# Redesigning a minibinder for a DNA methyltransferase, variant by variant

The target is methylated-DNA--[protein]-cysteine S-methyltransferase from Chitinibacteraceae.

Target sequence: MKMNLPFGAIEVIASENALVRLDFLSGQVVETAPANALLRETQQQLFAYAQNAKFQFDLPLRLDGTVHQLKVWHAIADIPVGATRRYLDIAQQIQSSPRAVGGACGRNPLPIVIPCHRIVAAHGLGGFNANRNGVDWMPIKRWLLAHEGIISKSEL

Starting binder: MARRRPRPFIIPSEDSLIRMMEEYGVEEALRFLRLIRRRGGKNRRSEREYRRLLRIIRRFERRRR

All structures and outcomes here come from computation, and none is an experimental measurement.

## 1. What does Arg5→Lys do in the binder's opening loop?

Result: Computed binding is essentially unchanged, and the starting design stays. Arginine only grazes target Gln56 and Pro80. Lysine keeps the positive charge and still brushes Gln56, so little seems to be at stake.

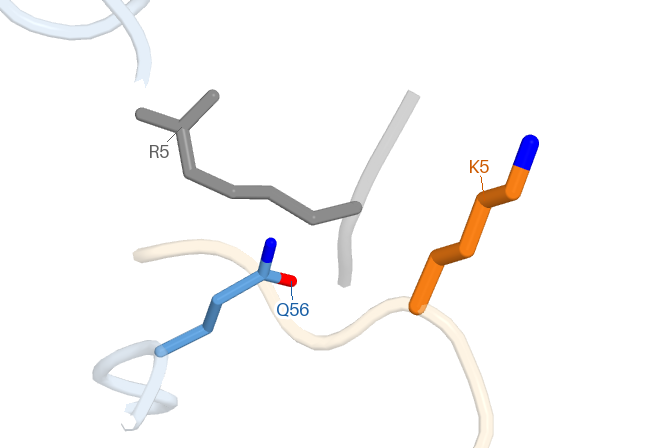
Arg5→Lys near target Gln56, with the old side chain in gray, the new one in orange and target residues in blue. Throughout, dashed lines are the polar contacts of just the one model drawn; the text goes by what most predictions agree on, which may be fewer bonds.

## 2. How do Arg39→Gln and Arg45→Trp fare together?

Result: The prediction is a tie, and neither is kept. In the binder's second helix, Gln39 hydrogen-bonds to target His74 and Asp78 but gives up arginine's salt bridge to Asp78. In the third helix, Trp45 extends the packing from target Pro60 to Leu38, Asp58 and Leu59, and hydrogen-bonds to Asp58. Gains and losses may cancel.

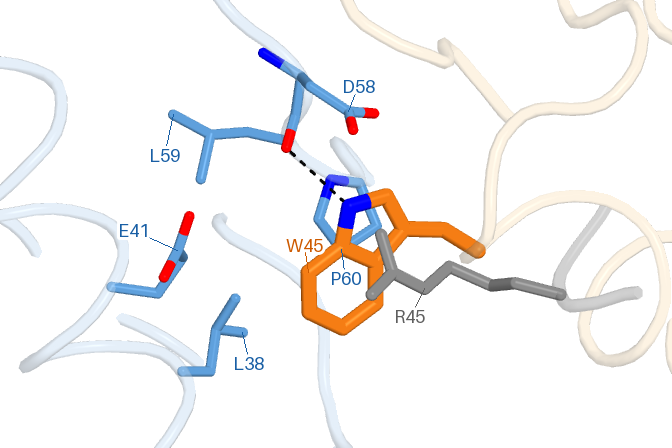
Arg45→Trp with target Leu38, Glu41, Asp58, Leu59 and Pro60.

## 3. What about Arg4→Tyr, Arg5→Ala, Pro12→Trp and Phe32→Tyr?

Result: This variant comes out far behind in the prediction and is dropped. It has no reliable bound arrangement to inspect. Beforehand, binder positions 4 and 5 make little contact, while Pro12, ending the binder's strand, and Phe32 both rest on target Leu70. Bulky tryptophan could crowd that spot, but no replacement is tested alone.

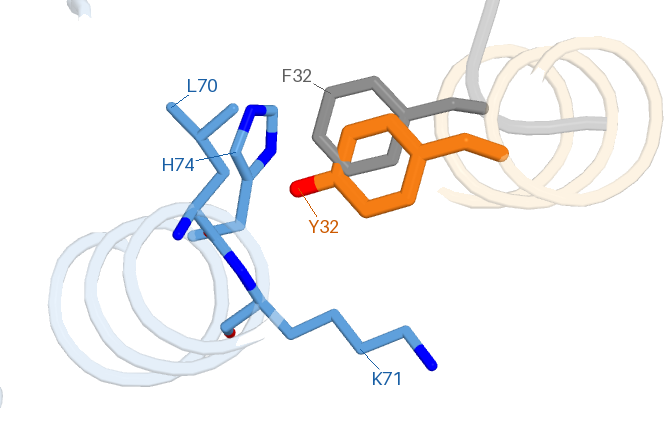
Phe32→Tyr with target Leu70, Lys71 and His74.

## 4. What happens with Ser13→Asp, just past the strand?

Result: The modelled interface deteriorates sharply, so serine stays. Its hydroxyl can donate a hydrogen bond to target Asp64, whereas aspartate loses that bond and sets one negative charge beside another. The backbone bond to target Leu63 survives, which points to charge repulsion as the likely problem.

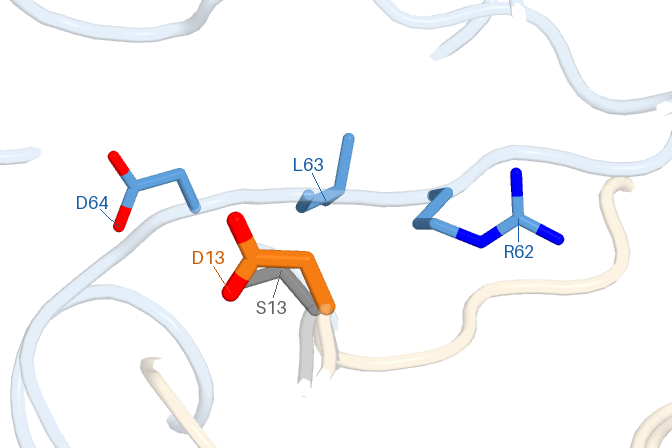
Ser13→Asp with target Arg62, Leu63 and Asp64.

## 5. Where do Arg5→Leu and Pro12→Leu lead?

Result: The pair is computed to be highly unfavorable and is discarded. Again, the binder cannot be placed with confidence. Position 5 hardly meets the target, so suspicion falls on losing Pro12, whose compact ring sits against target Leu70 and restricts the binder's backbone. Variant 3 fits that reading, though it also changes both positions.

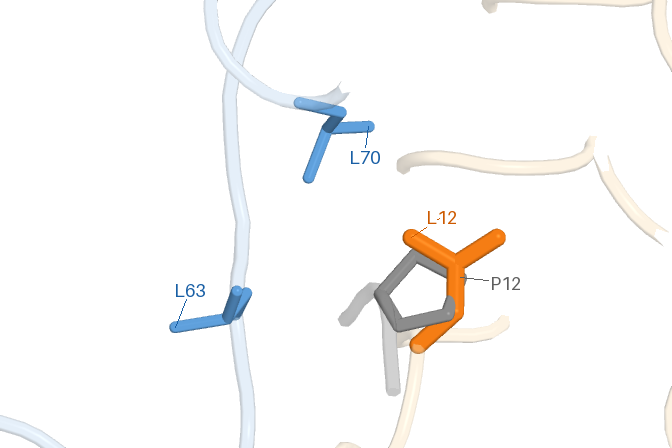
Pro12→Leu with target Leu63 and Leu70.

## 6. How does the strand take Ile10→Val and Ile11→Thr?

Result: Computed binding goes down, and the starting design remains. The shorter Val10 still reaches target Leu63 and His74 but no longer Leu61. Thr11 preserves the backbone pairing with target Leu61 and Leu63, trading packing on Arg62 for an extra hydrogen bond to Leu61's backbone. Poorer filling at position 10 is a plausible, unproven cause.

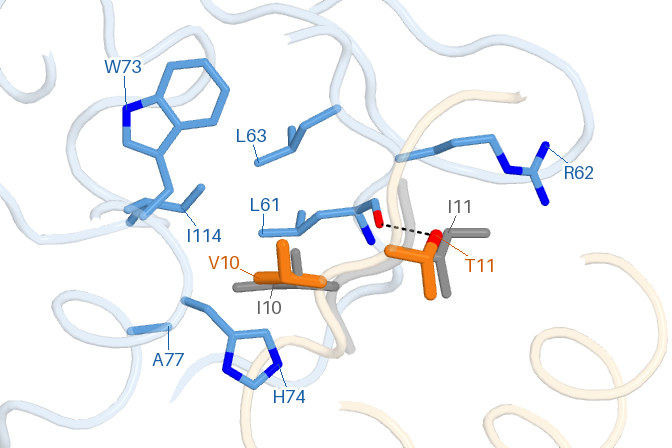
Ile10→Val and Ile11→Thr with target Leu61, Arg62, Leu63, Trp73, His74, Ala77 and Ile114.

## 7. What is the effect of Arg19→Phe in the first helix?

Result: The variant falls far behind in the prediction, so arginine stays. Binder Arg19 forms a salt bridge with target Asp64, which an uncharged aromatic ring cannot do. No trustworthy complex emerges, suggesting that this charge pair helps to position the binder.

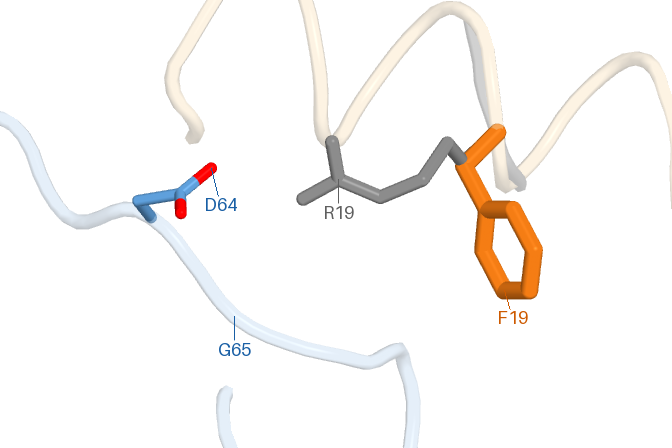
Arg19→Phe with target Asp64 and Gly65.

## 8. What does Glu28→Asp do in the second helix?

Result: The modelled interface deteriorates, and the replacement is left out. Glutamate forms a salt bridge with target Lys71, while aspartate, one carbon shorter, finds no lasting partner. Binder Pro12 also loses its packing on target Leu70, and binder Arg39 a hydrogen bond to target His74, so the cost may extend beyond the bridge.

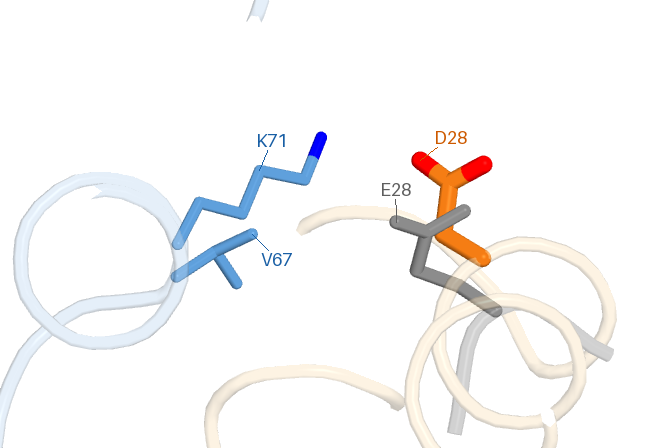
Glu28→Asp with target Val67 and Lys71.

## 9. What comes of Arg52→Ser in the third helix?

Result: Computed binding holds level, and the starting design stays. Binder Arg52 lies near the similarly charged target Arg62, and serine makes no stable contact. Removing this repulsion brings no evident reward, perhaps because long, flexible side chains can avoid each other.

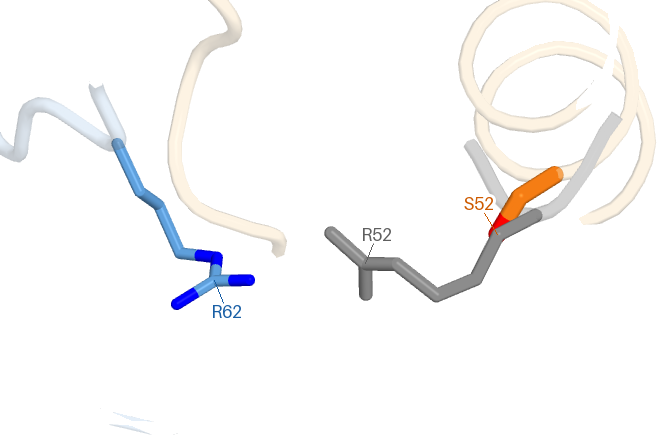
Arg52→Ser with target Arg62.

## 10. How do Phe9→Leu and Phe32→Tyr perform?

Result: The pair comes out ahead in the prediction and becomes the best design so far. Binder Leu9 keeps the backbone bonds to target Leu59 and Leu61. Binder Tyr32 retains the ring's packing on target Leu70 and His74 and adds a hydrogen bond to His74. That bond may help, although the replacements arrive together and binder residues 10 to 12 lose some packing.

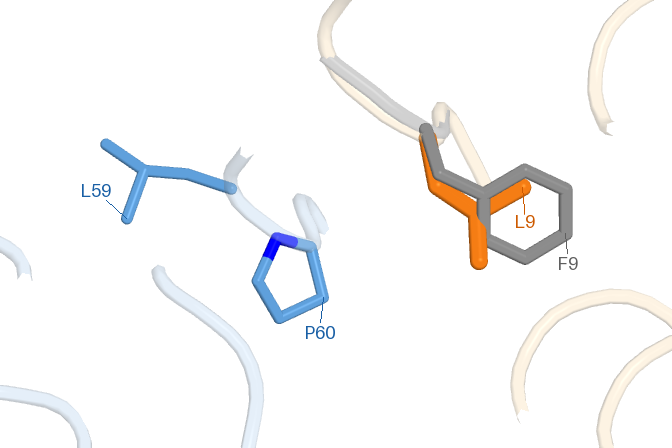
Phe9→Leu with target Leu59 and Pro60.

## 11. What follows from Pro6→Ala, Ile11→Val, Leu35→Met and Arg39→Asp?

Result: The prediction barely moves, and none is carried forward. Like their predecessors, binder Ala6 touches target Asp58 and binder Met35 touches target His74. Binder Val11 restores packing on target Arg62. Binder Asp39 forfeits the hydrogen bond to target His74 and the salt bridge to Asp78. As in variant 2, that bridge seems dispensable, unless other changes compensate.

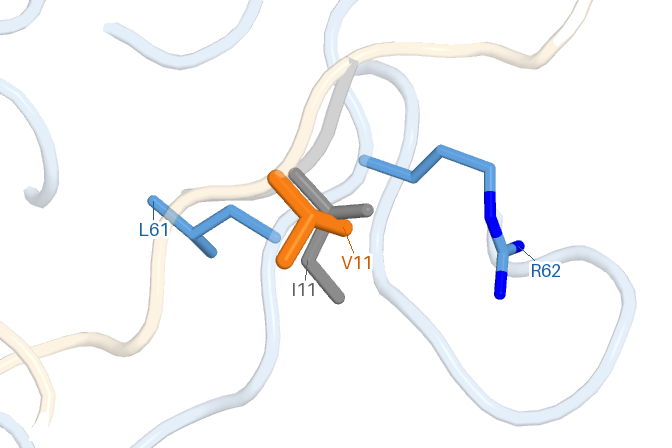
Ile11→Val with target Leu61 and Arg62.

## 12. What difference does Ser13→Thr make?

Result: Computed binding goes up, making this the best design so far. Threonine keeps the hydrogen bond to target Asp64 and the backbone bond to Leu63, and now also packs on target Arg62. Binder Asp15 no longer sits close to Asp64's like charge. Together with variant 4, this suggests that the site prefers a neutral hydroxyl and has room for a methyl group.

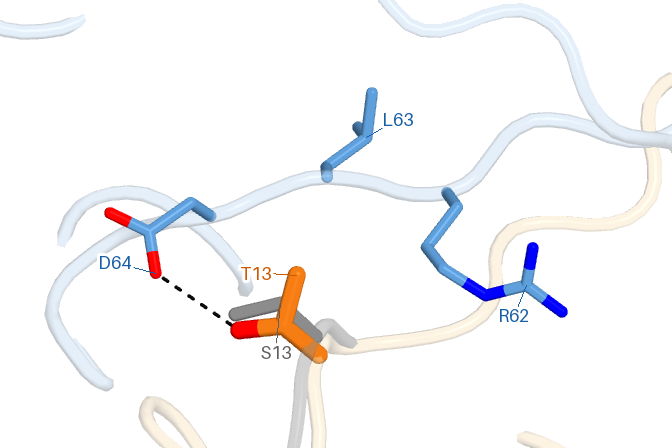
Ser13→Thr with target Arg62, Leu63 and Asp64.

## 13. How about Leu9→Met, Ile10→His, Ile11→Trp and Ile36→Leu?

Result: The set is computed to be strongly unfavorable and is set aside. The binder gets no dependable placement. Positions 9 to 11 previously lie along the target's strand, while Ile36 only skims target His74. Polar histidine beside target Leu63, or bulky tryptophan next door, might disrupt the pairing, but the effects cannot be separated.

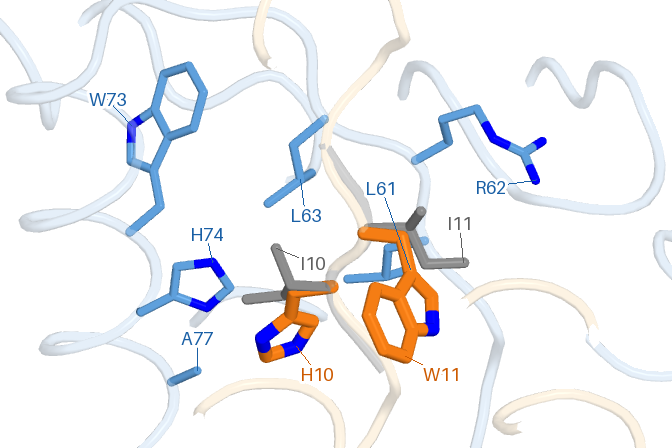
Ile10→His and Ile11→Trp with target Leu61, Arg62, Leu63, Trp73, His74 and Ala77.

## 14. What do Arg5→Lys, Pro8→Val, Ile11→Thr and Leu33→Ile do?

Result: The modelled interface improves, and all four enter the best design so far. Binder Val8, a natural strand former, adds target Phe57 to proline's contacts with Leu61 and Val113. Binder Thr11 again makes its extra bond to target Leu61's backbone, while Lys5 and Ile33 have no consistent contacts.

Nearby, binder Arg7 gains a backbone bond to target Leu59, and binder Ile10 reaches target Ile114. Longer strand pairing may outweigh the losses, which include binder Glu28's bridge to target Lys71, but no single replacement can take the credit.

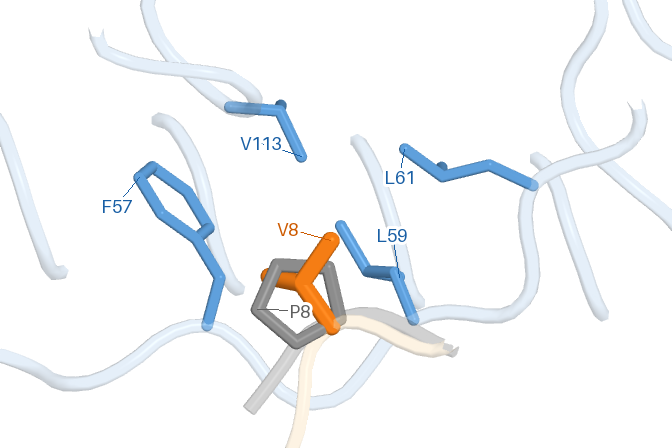
Pro8→Val with target Phe57, Leu59, Leu61 and Val113.

## 15. What happens with Leu9→Phe, Ile10→Leu, Thr11→Ile and Thr13→Ser?

Result: This variant comes out behind in the prediction and is not kept. Binder Phe9 holds the same backbone bonds, Leu10 swaps target Ile114 for Leu61, and Ile11 loses the extra hydrogen bond. Binder Ser13 gives up packing on target Arg62 and Leu63, and binder Asp15 again approaches target Asp64. Undoing variant 12 probably explains some of the decline.

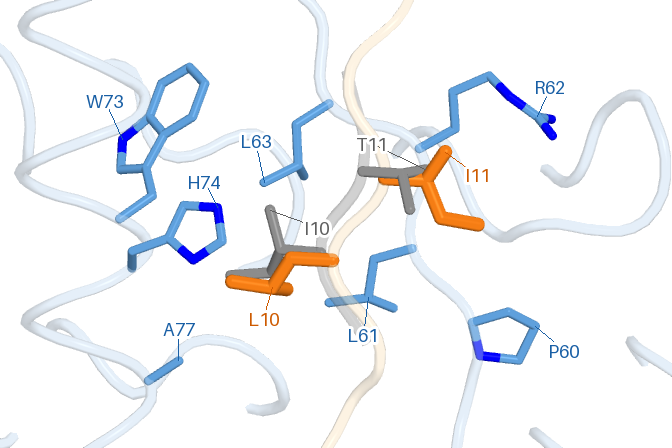
Ile10→Leu and Thr11→Ile with target Pro60, Leu61, Arg62, Leu63, Trp73, His74 and Ala77.

## 16. How do Ala2→Ser and Tyr24→Leu fare?

Result: Computed binding stays about the same, so neither is adopted. Binder position 2 makes no sustained contact with either side chain. In the first helix, Leu24 packs on target Val67 as tyrosine does, suggesting that a nonpolar surface is enough there.

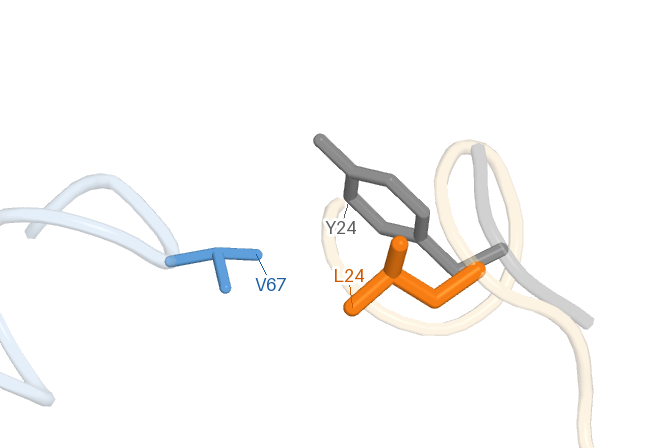
Tyr24→Leu with target Val67.

## The final design

Variant 14 is the overall best, far ahead of the start in the prediction and with a confidently modelled interface. It carries Arg5→Lys, Pro8→Val, Phe9→Leu, Ile11→Thr, Ser13→Thr, Phe32→Tyr and Leu33→Ile.

Final sequence: MARRKPRVLITPTEDSLIRMMEEYGVEEALRYIRLIRRRGGKNRRSEREYRRLLRIIRRFERRRR

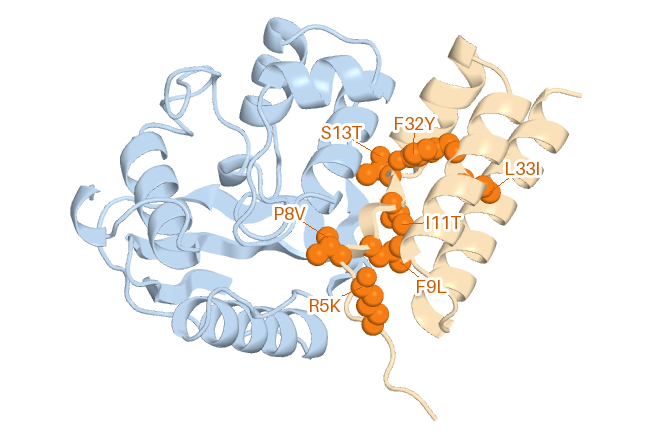
The final complex, with the target in pale blue, the binder in pale orange and side chains that differ from the start as orange spheres.

## What this target wants

The predictions favor a binder strand whose residues 7 to 13 pair through the backbone with target Leu59, Leu61 and Leu63. Branched nonpolar side chains suit binder positions 8 and 10, with valine against target Phe57, Leu61 and Val113, and isoleucine against Leu63, His74 and Ile114. Binder Leu9 and Thr11 fit too, though neither is tested alone.

Around target Asp64, the predictions favor hydrogen-bond donors and positive charge, supplied by binder Thr13, Ser16 and Arg19. Along the target's helix, binder Met20 and Tyr24 cover Val67, while Tyr32 packs on Leu70 and hydrogen-bonds to His74.

The predictions argue against aspartate at binder positions 13 and 28 and phenylalanine at 19. Less certainly, they discourage replacing Pro12 or putting histidine and tryptophan together at 10 and 11.